The target was a DUF1488 domain-containing protein from Gammaproteobacteria.

Target sequence: MNQAILFNDDLHFNKQHDAWSFTGQVSGQKITIYFHSMQLKQLAEIDNYTKYDLEEITELWLEKNEPEDNEIHIEMR

Starting nanobody (VHH), numbered sequentially along the chain: EVQLVESGGGLVQPGGSLRLSCAASGFTFSFYTMSWVRQAPGKGLEWVADIDGTTGTTYYVDSVKGRFTISRDNAKKSLYLQMNSLRAEDTAVYYCARELLVKGLPDESDHRGQGTLVTVSS

The predicted pose of the binder on its target:
């Protein structure tokens, strides 16, 4: 599965989904990524190290999984 | 750059105690489950213990339950292993490891340190 993603710089907390969220482009499609993590929900802001970790995890996720309805939901266990 | 640096290993007699430390940098420590993994001479890697970054939930391999305690200090980005009642079979190189635990991905350690040697011997 070759799903390269280009991330936008729009990381923010989405209150409706109770998750940190950002977007990217996969094969010309805008994809919304939601990170479901208790550790992240406690944070008032996300530093660059964490932002890059979320992007890397999303890239790894896309190697094994497919977006559904142009959304990606990443669940940390 | 992710760095994990173990310390606290050494030579100790059976029944003794050691406290291992791991200093983490280059990543958001509290986001990750952290583990201690050991490798005895001529053996494969064995997961010893792990601890969740949020709940503090711990897991131990049966052979160390009641003797070892894993803990972490997220403010100091540090992981610890208190080892009591040490036995010769605990002799190994002990590694601090970062676990990648994501639904839809295989569980794996994506980073380990260089290790610290623990020798339990007379």
């Amino acid at each position: 599965m070759n799903q390269a993603i280009l991330f936008n710089d729009d990381l923010h907390f989405n209150k409706q989904h109770d998750a940190w969220s950002f977007t990217g482009q996969v094969s010309g499609q805008k994809i919304t990524i939601y990170f479901h993590s208790m550790q992240l929900k406690q944070l008032a802001e996300i530093d660059n190290y964490t932002k890059y970790d979320l992007e890397e995890i999303t890239e790894l996720w896309l190697e094994k999984n497919e977006p559904e309805d142009n959304e990606i939901h990443i669940e940390m266990r | 750059e992710v760095q994990l640096v173990e310390s606290g290993g050494g030579l100790v007699q059976p029944g003794g105690s050691l406290r291992l430390s791991c200093a983490a940098s280059g990543f958001t420590f509290s986001f990750y489950t952290m583990s201690w993994v050991r490798q005895a001479p001529g053996k494969g890697l064995e997961w010893v213990a792990d601890i969740d970054g949020t709940t503090g939930t711990t897991y131990y391999v049966d052979s160390v339950k009641g003797r070892f305690t894993i803990s972490r200090d997220n403010a100091k980005k540090s992981l610890y292993l208190q080892m009591n009642s040490l036995r010769a079979e605990d002799t190994a190189v002990y590694y601090c490891a970062r676990e990648l635990l994501v639904k839809g991905l295989p569980d794996e350690s994506d980073h380990r340190g260089q290790g610290t040697l623990v020798t339990v011997s007379s």

All structures and effects on binding described here were computed, not measured.

## Round 1: T54L

Binder T54, in CDR2, rested against target Q39 and was replaced with leucine. Predicted binding was essentially unchanged, so the starting design remained the incumbent. The leucine reached target M38 and Q42 as well as Q39, but covering more of this partly polar helical surface with a hydrophobic side chain apparently brought no net benefit.

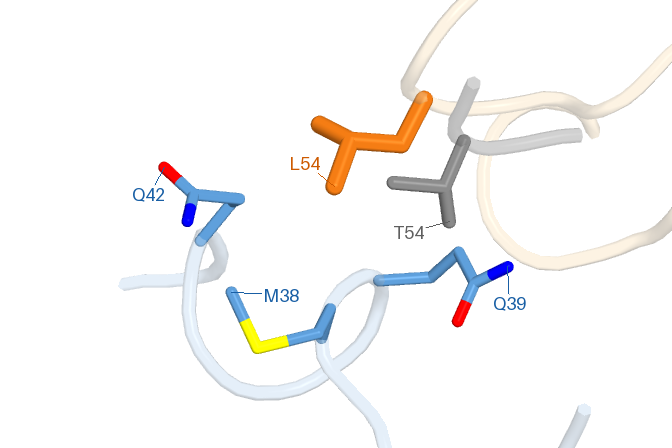
The T54L substitution beside target M38, Q39 and Q42, with the old side chain in gray, the new one in orange and target residues in blue. Here and below, any dashes link polar atoms that lie close in one sampled model; the text goes by what most predictions agree on, which may be fewer bonds.

## Round 2: R98H

Histidine replaced binder R98, a CDR3 residue that only grazed target D53. The substitution was predicted to diminish binding and was not kept. The variant could not be placed reliably on the target, leaving no contacts to interpret. Arginine may suit this position because its positive charge complements the nearby aspartate, or because it supports the base of the loop.

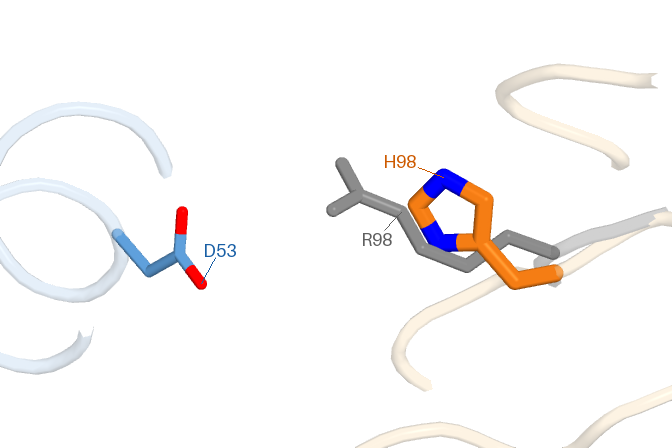
R98H laid onto the incumbent's pose, with target D53.

## Round 3: T28G

In CDR1, binder T28 formed a hydrogen bond with target T50. Changing it to glycine was predicted to boost binding, and the variant became the incumbent. The backbone of G28 now bonded to target D53, while binder Y32 lost its own hydrogen bond to that residue. With no side chain and greater torsional freedom, glycine probably let the main chain approach the target helix more closely.

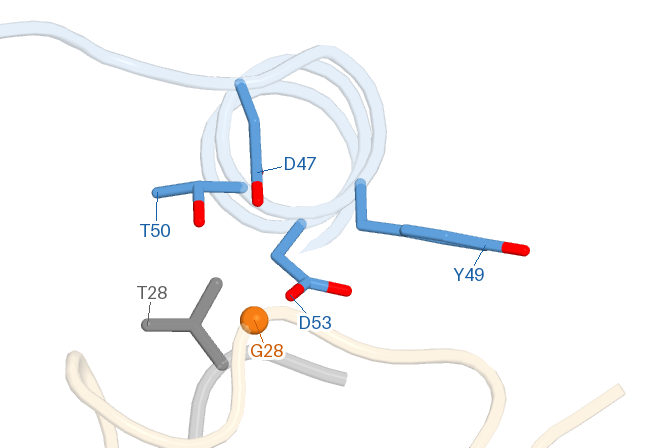
T28G shown with target D47, Y49, T50 and D53.

## Round 4: T55N

Binder T55, a CDR2 residue with no persistent target contact, was changed to asparagine. Predicted binding was stronger, and T55N was carried forward with T28G. The asparagine did not engage the target either, but contacts appeared elsewhere: binder Y32 settled against target M76, and both binder T33 and the backbone of binder G53 formed hydrogen bonds with target Q39. The benefit was therefore probably indirect. Asparagine adopts turn conformations that are difficult for threonine, and may have helped position the neighboring residues.

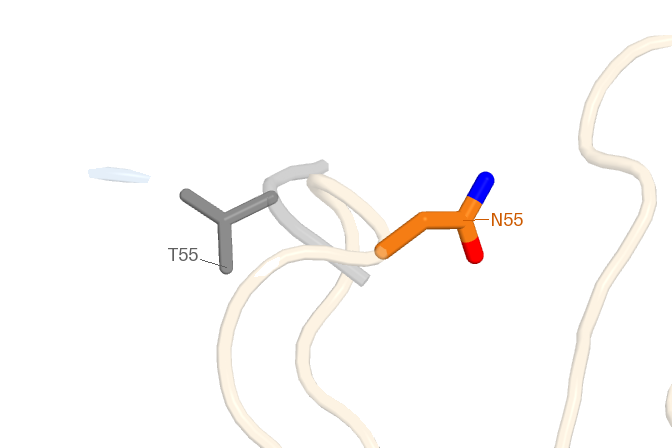
The T55N site, with no target residue near enough to be drawn.

## Round 5: F27M

Methionine was substituted for binder F27, which lay in CDR1 at the fringe of target Y49 and D53. This left predicted binding about where it was, and the incumbent stood. M27 made the same marginal contacts. Binder F31 gained packing against target Q39 and D53, while binder T33 lost its hydrogen bond to Q39, changes that may have offset each other.

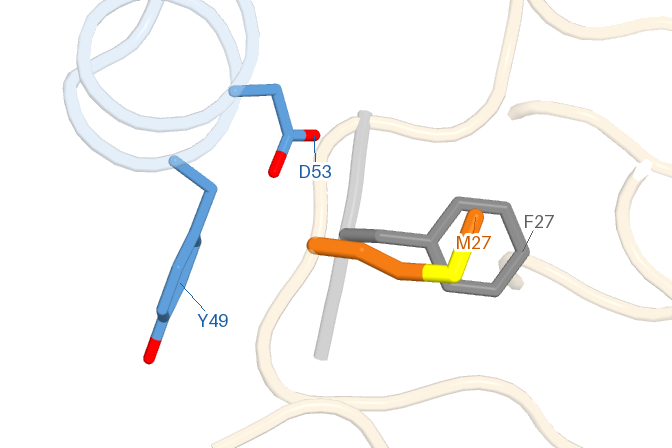
F27M next to target Y49 and D53.

## Round 6: L100I

Binder L100, in CDR3, made a hydrophobic contact with target I57 and was exchanged for its isomer, isoleucine. Predicted binding was weaker, so leucine stayed. I100 held no stable contact with the target, and the backbone bond from binder G53 to target Q39 disappeared, although binder F31 and Y32 gained contacts with target D53. Branching closer to the backbone probably kept the side chain from reaching I57, suggesting that shape mattered here as well as hydrophobicity.

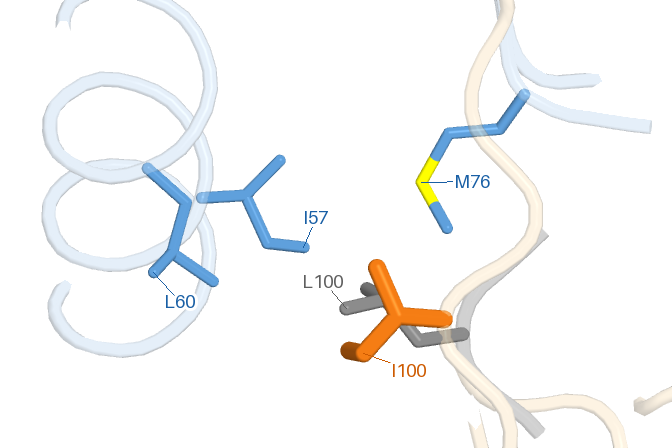
L100I among target I57, L60 and M76.

## Round 7: G28A

Alanine added a methyl group to binder G28, whose backbone was hydrogen-bonded to target D53. The change was predicted to diminish binding and was discarded. A28 lacked that bond and merely brushed target T50. Binder Y32 regained its hydrogen bond to D53, and binder F31 lost its packing against T50. Even the smallest side chain seemed enough to disturb the close approach that glycine allowed.

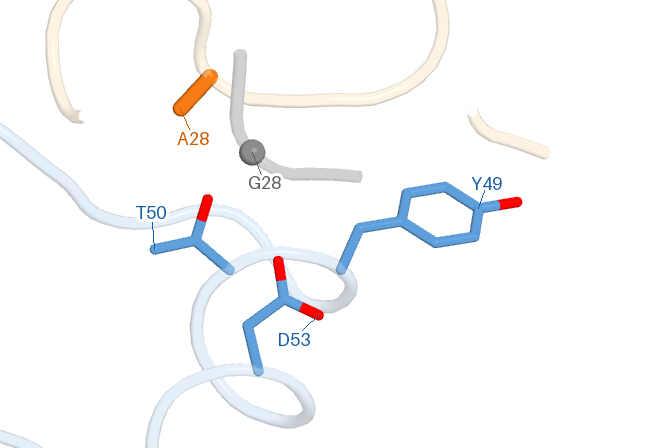
G28A with target Y49, T50 and D53.

## Round 8: F31M

Binder F31, in CDR1, sat in a largely hydrophobic patch formed by target L40, T50, L54, I57 and M76. With methionine in its place, predicted binding was stronger, making T28G/F31M/T55N the incumbent. M31 kept the contacts with target L40, L54 and M76, gave up those with T50 and I57, and also lay against D53. A flexible, unbranched side chain may have fitted between these residues more comfortably than a rigid ring while still burying nonpolar surface.

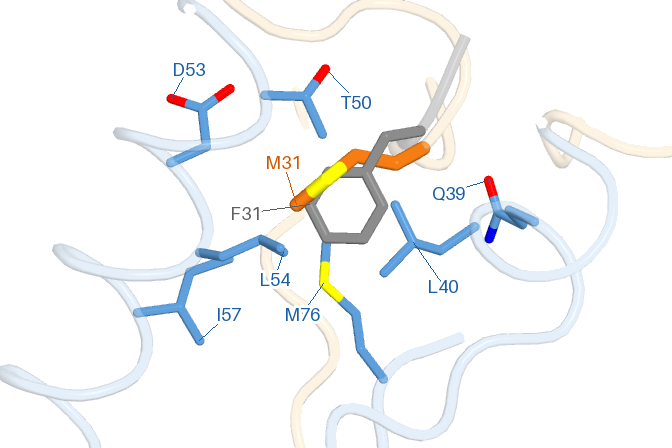
F31M amid target Q39, L40, T50, D53, L54, I57 and M76.

## Round 9: G28I

Isoleucine was introduced at binder G28, the CDR1 backbone partner of target D53. Predicted binding was much weaker, and glycine was retained. I28 pressed against target T50 without making the backbone bond. Packing was also lost between binder M31 and target L54 and between binder Y32 and D53, as was the bond from binder G53 to target Q39.

New hydrogen bonds from binder S30 and T54 to Q39, and a salt bridge from binder R98 to D53, did not compensate. The bulky, β-branched side chain probably shifted CDR1 out of its preferred seating.

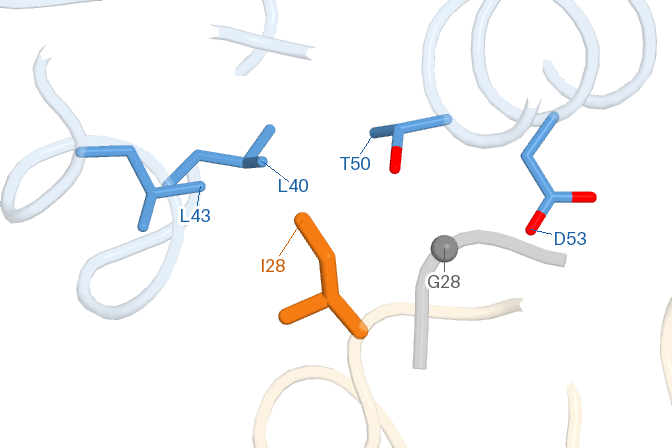
G28I alongside target L40, L43, T50 and D53.

## Round 10: G28Y

The same binder glycine, with its main-chain bond to target D53, was changed to tyrosine. This was predicted to diminish binding, and the incumbent was kept. Y28 lay across target Q39, L40 and L43 and bonded to the Q39 backbone, while binder Y32 and R98 gained polar contacts with D53. However, the original backbone bond was gone, and binder Y32, T54 and V102 no longer packed against target D53, Q39 and M76, respectively. The ring appeared to find its own site at the expense of the wider interface.

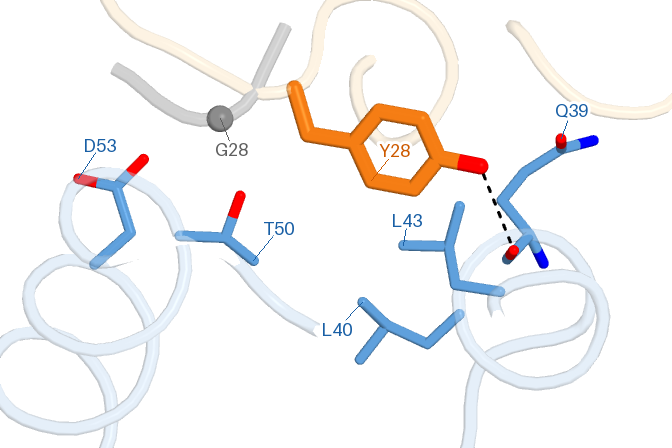
G28Y shown with target Q39, L40, L43, T50 and D53.

## Round 11: G26W

Binder G26, in CDR1, made only glancing contact with target Y49 and was replaced with tryptophan. The predicted effect on binding was neutral, and the substitution was not adopted. W26 leaned on Y49 without altering other contacts. There was evidently room for a large residue, but an aromatic contact at this peripheral site seemed to contribute little.

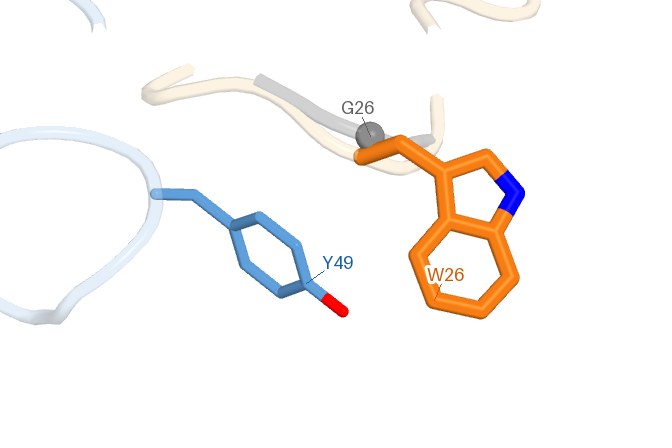
G26W beside target Y49.

## Round 12: F27Q

Glutamine took the place of binder F27, which lightly touched target Y49 and D53. The substitution was predicted to diminish binding sharply and was rejected. Q27 packed against Y49, but binder G28 and G53 lost their backbone bonds to target D53 and Q39, respectively. Binder Y32 traded its packing against D53 for a hydrogen bond, and binder K103 gained a salt bridge to target E75. Since methionine had been tolerated here, position 27 probably needed a hydrophobic side chain to hold CDR1 in shape.

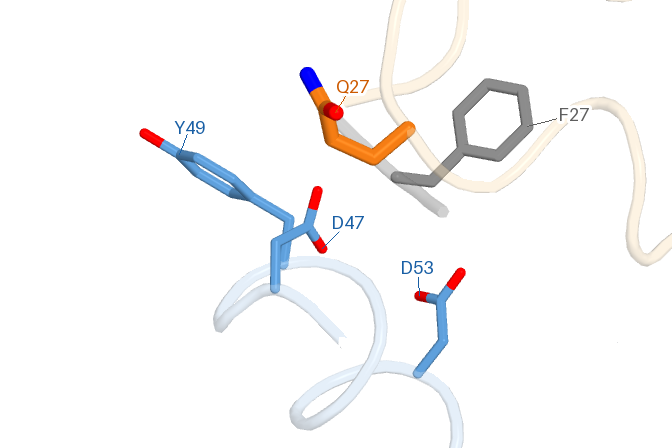
F27Q near target D47, Y49 and D53.

## Round 13: L105I

Binder L105, in CDR3, lay against target L60, W61 and K64. With isoleucine there, predicted binding was comparable to that of the incumbent, which stayed in place. I105 maintained the contacts with L60 and W61 but not K64. This suggested that the two hydrophobic target residues were the important partners and that either isomer could cover them, in contrast to the situation at binder position 100.

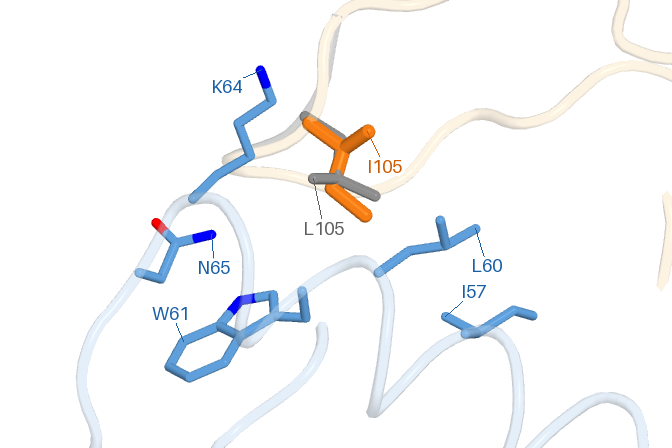
L105I with target I57, L60, W61, K64 and N65.

## Round 14: L101D

Aspartate replaced binder L101, a CDR3 residue that packed against target R77 and shared a main-chain hydrogen bond with it. Predicted binding was weaker, and leucine was kept. D101 preserved both contacts but formed no salt bridge with the arginine, while binder M31 picked up a contact with target F35. The contacts did not explain the decline. One possibility was the cost of partly removing a carboxylate from water without pairing its charge.

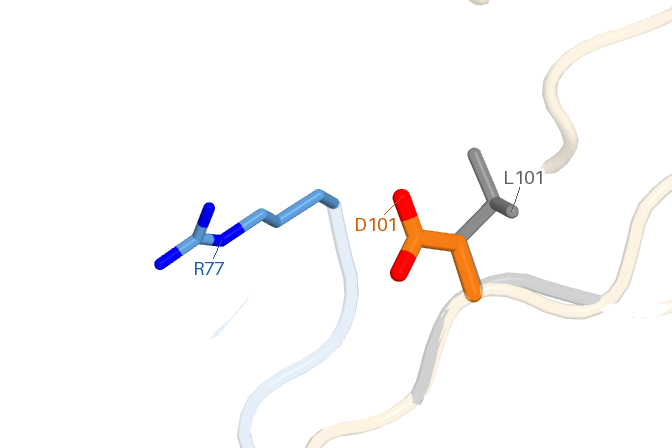
L101D next to target R77.

## Round 15: S30V

Binder S30, in CDR1, skimmed target Q39 and L43 and was changed to valine. No appreciable change in binding was predicted, so serine remained. V30 was only just in reach of Q39. Binder M31 gained a contact with target F35, and binder G53 lost its backbone bond to Q39. Neither side chain at position 30 seemed buried enough for its polarity to matter much.

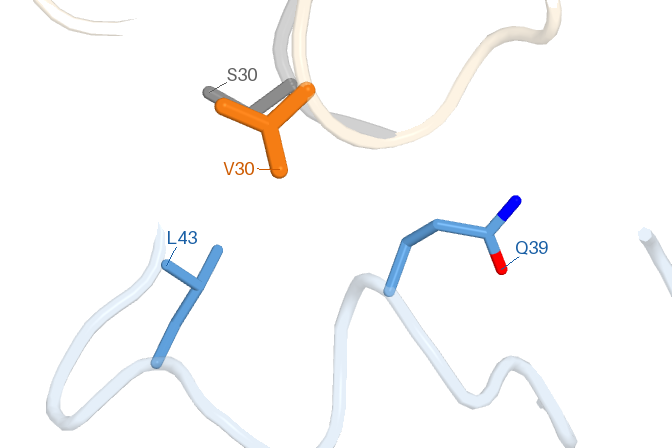
S30V beside target Q39 and L43.

## Round 16: G28S

Serine was placed at binder G28, where the main chain bonded to target D53. It was predicted to diminish binding and was not carried forward. S28 rested against target T50 instead of making that bond, and binder Y32 lost its packing against D53. A small polar residue thus fared like the other alternatives to glycine, supporting the inference that the loop fitted best with no side chain here.

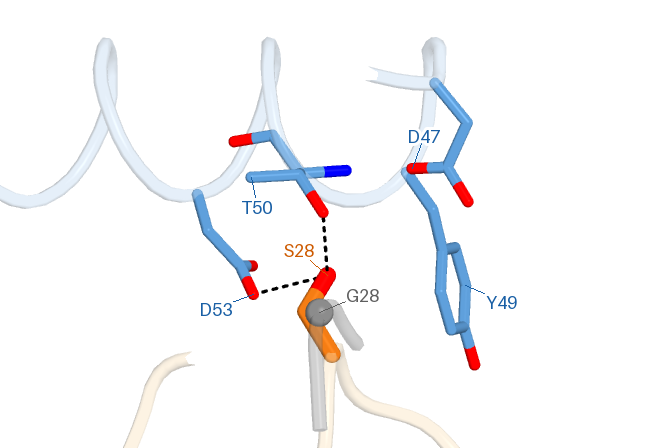
G28S among target D47, Y49, T50 and D53.

## Round 17: V102H

Binder V102, in CDR3, packed against M76 on a target strand and was replaced with histidine. Predicted binding was far weaker, leaving the incumbent unchanged. No dependable bound arrangement emerged, so the new contacts were unknown. A larger, polar ring may have fitted poorly against the methionine and disrupted the flanking main-chain bonds from binder L101 and K103 to target R77 and E75.

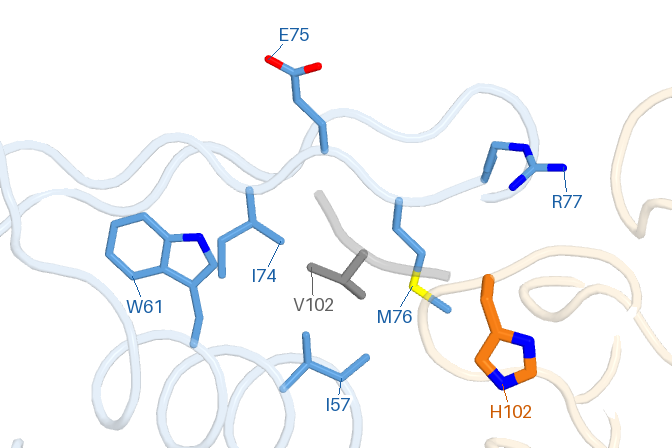
V102H laid onto the incumbent's pose, with target I57, W61, I74, E75, M76 and R77.

## Final design and target preferences

The best design of the series was T28G/F31M/T55N. Its predicted binding was far stronger than that of the starting nanobody, and its interface was modelled with confidence.

Final sequence: EVQLVESGGGLVQPGGSLRLSCAASGFGFSMYTMSWVRQAPGKGLEWVADIDGTNGTTYYVDSVKGRFTISRDNAKKSLYLQMNSLRAEDTAVYYCARELLVKGLPDESDHRGQGTLVTVSS

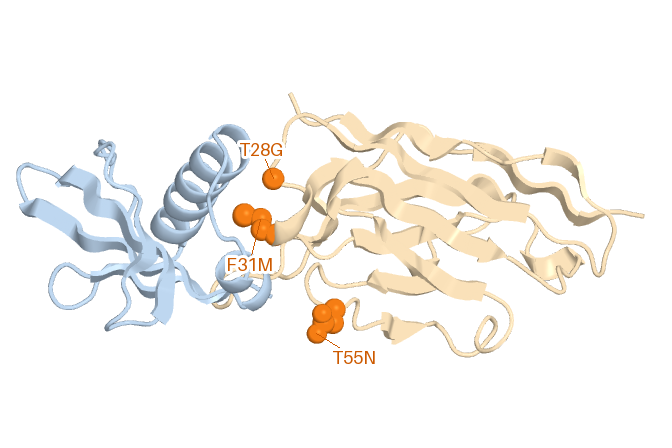
The whole final complex, with the target in pale blue, the binder in pale orange and the side chains that differ from the start as orange spheres.

In CDR1, the predictions favored glycine at binder position 28, allowing a backbone bond to target D53, and a flexible hydrophobic methionine at 31 against target L40, L54 and M76. Binder Y32 added packing against D53 and M76, and a hydrophobic residue at 27 appeared to support the loop. Target Q39 was held by hydrogen bonds from binder Y32, T33 and G53, probably with indirect help from asparagine at binder position 55.

In CDR3, the favored design used the backbones of binder L101, K103 and G104 to bond with target R77, E75 and N65. Nonpolar side chains accompanied these bonds: leucine at 100 against target I57, leucine at 101 against R77, valine at 102 against M76, and leucine or isoleucine at 105 against L60 and W61.

The predictions argued against every side chain tested at binder position 28, and against glutamine at 27, histidine at 98 or 102, isoleucine at 100 and aspartate at 101. Extra hydrophobic bulk at 26, 30 or 54 was tolerated but unrewarded. Overall, they favored preserving close backbone contacts and well-fitted hydrophobic packing over adding contacts at the edge of the site.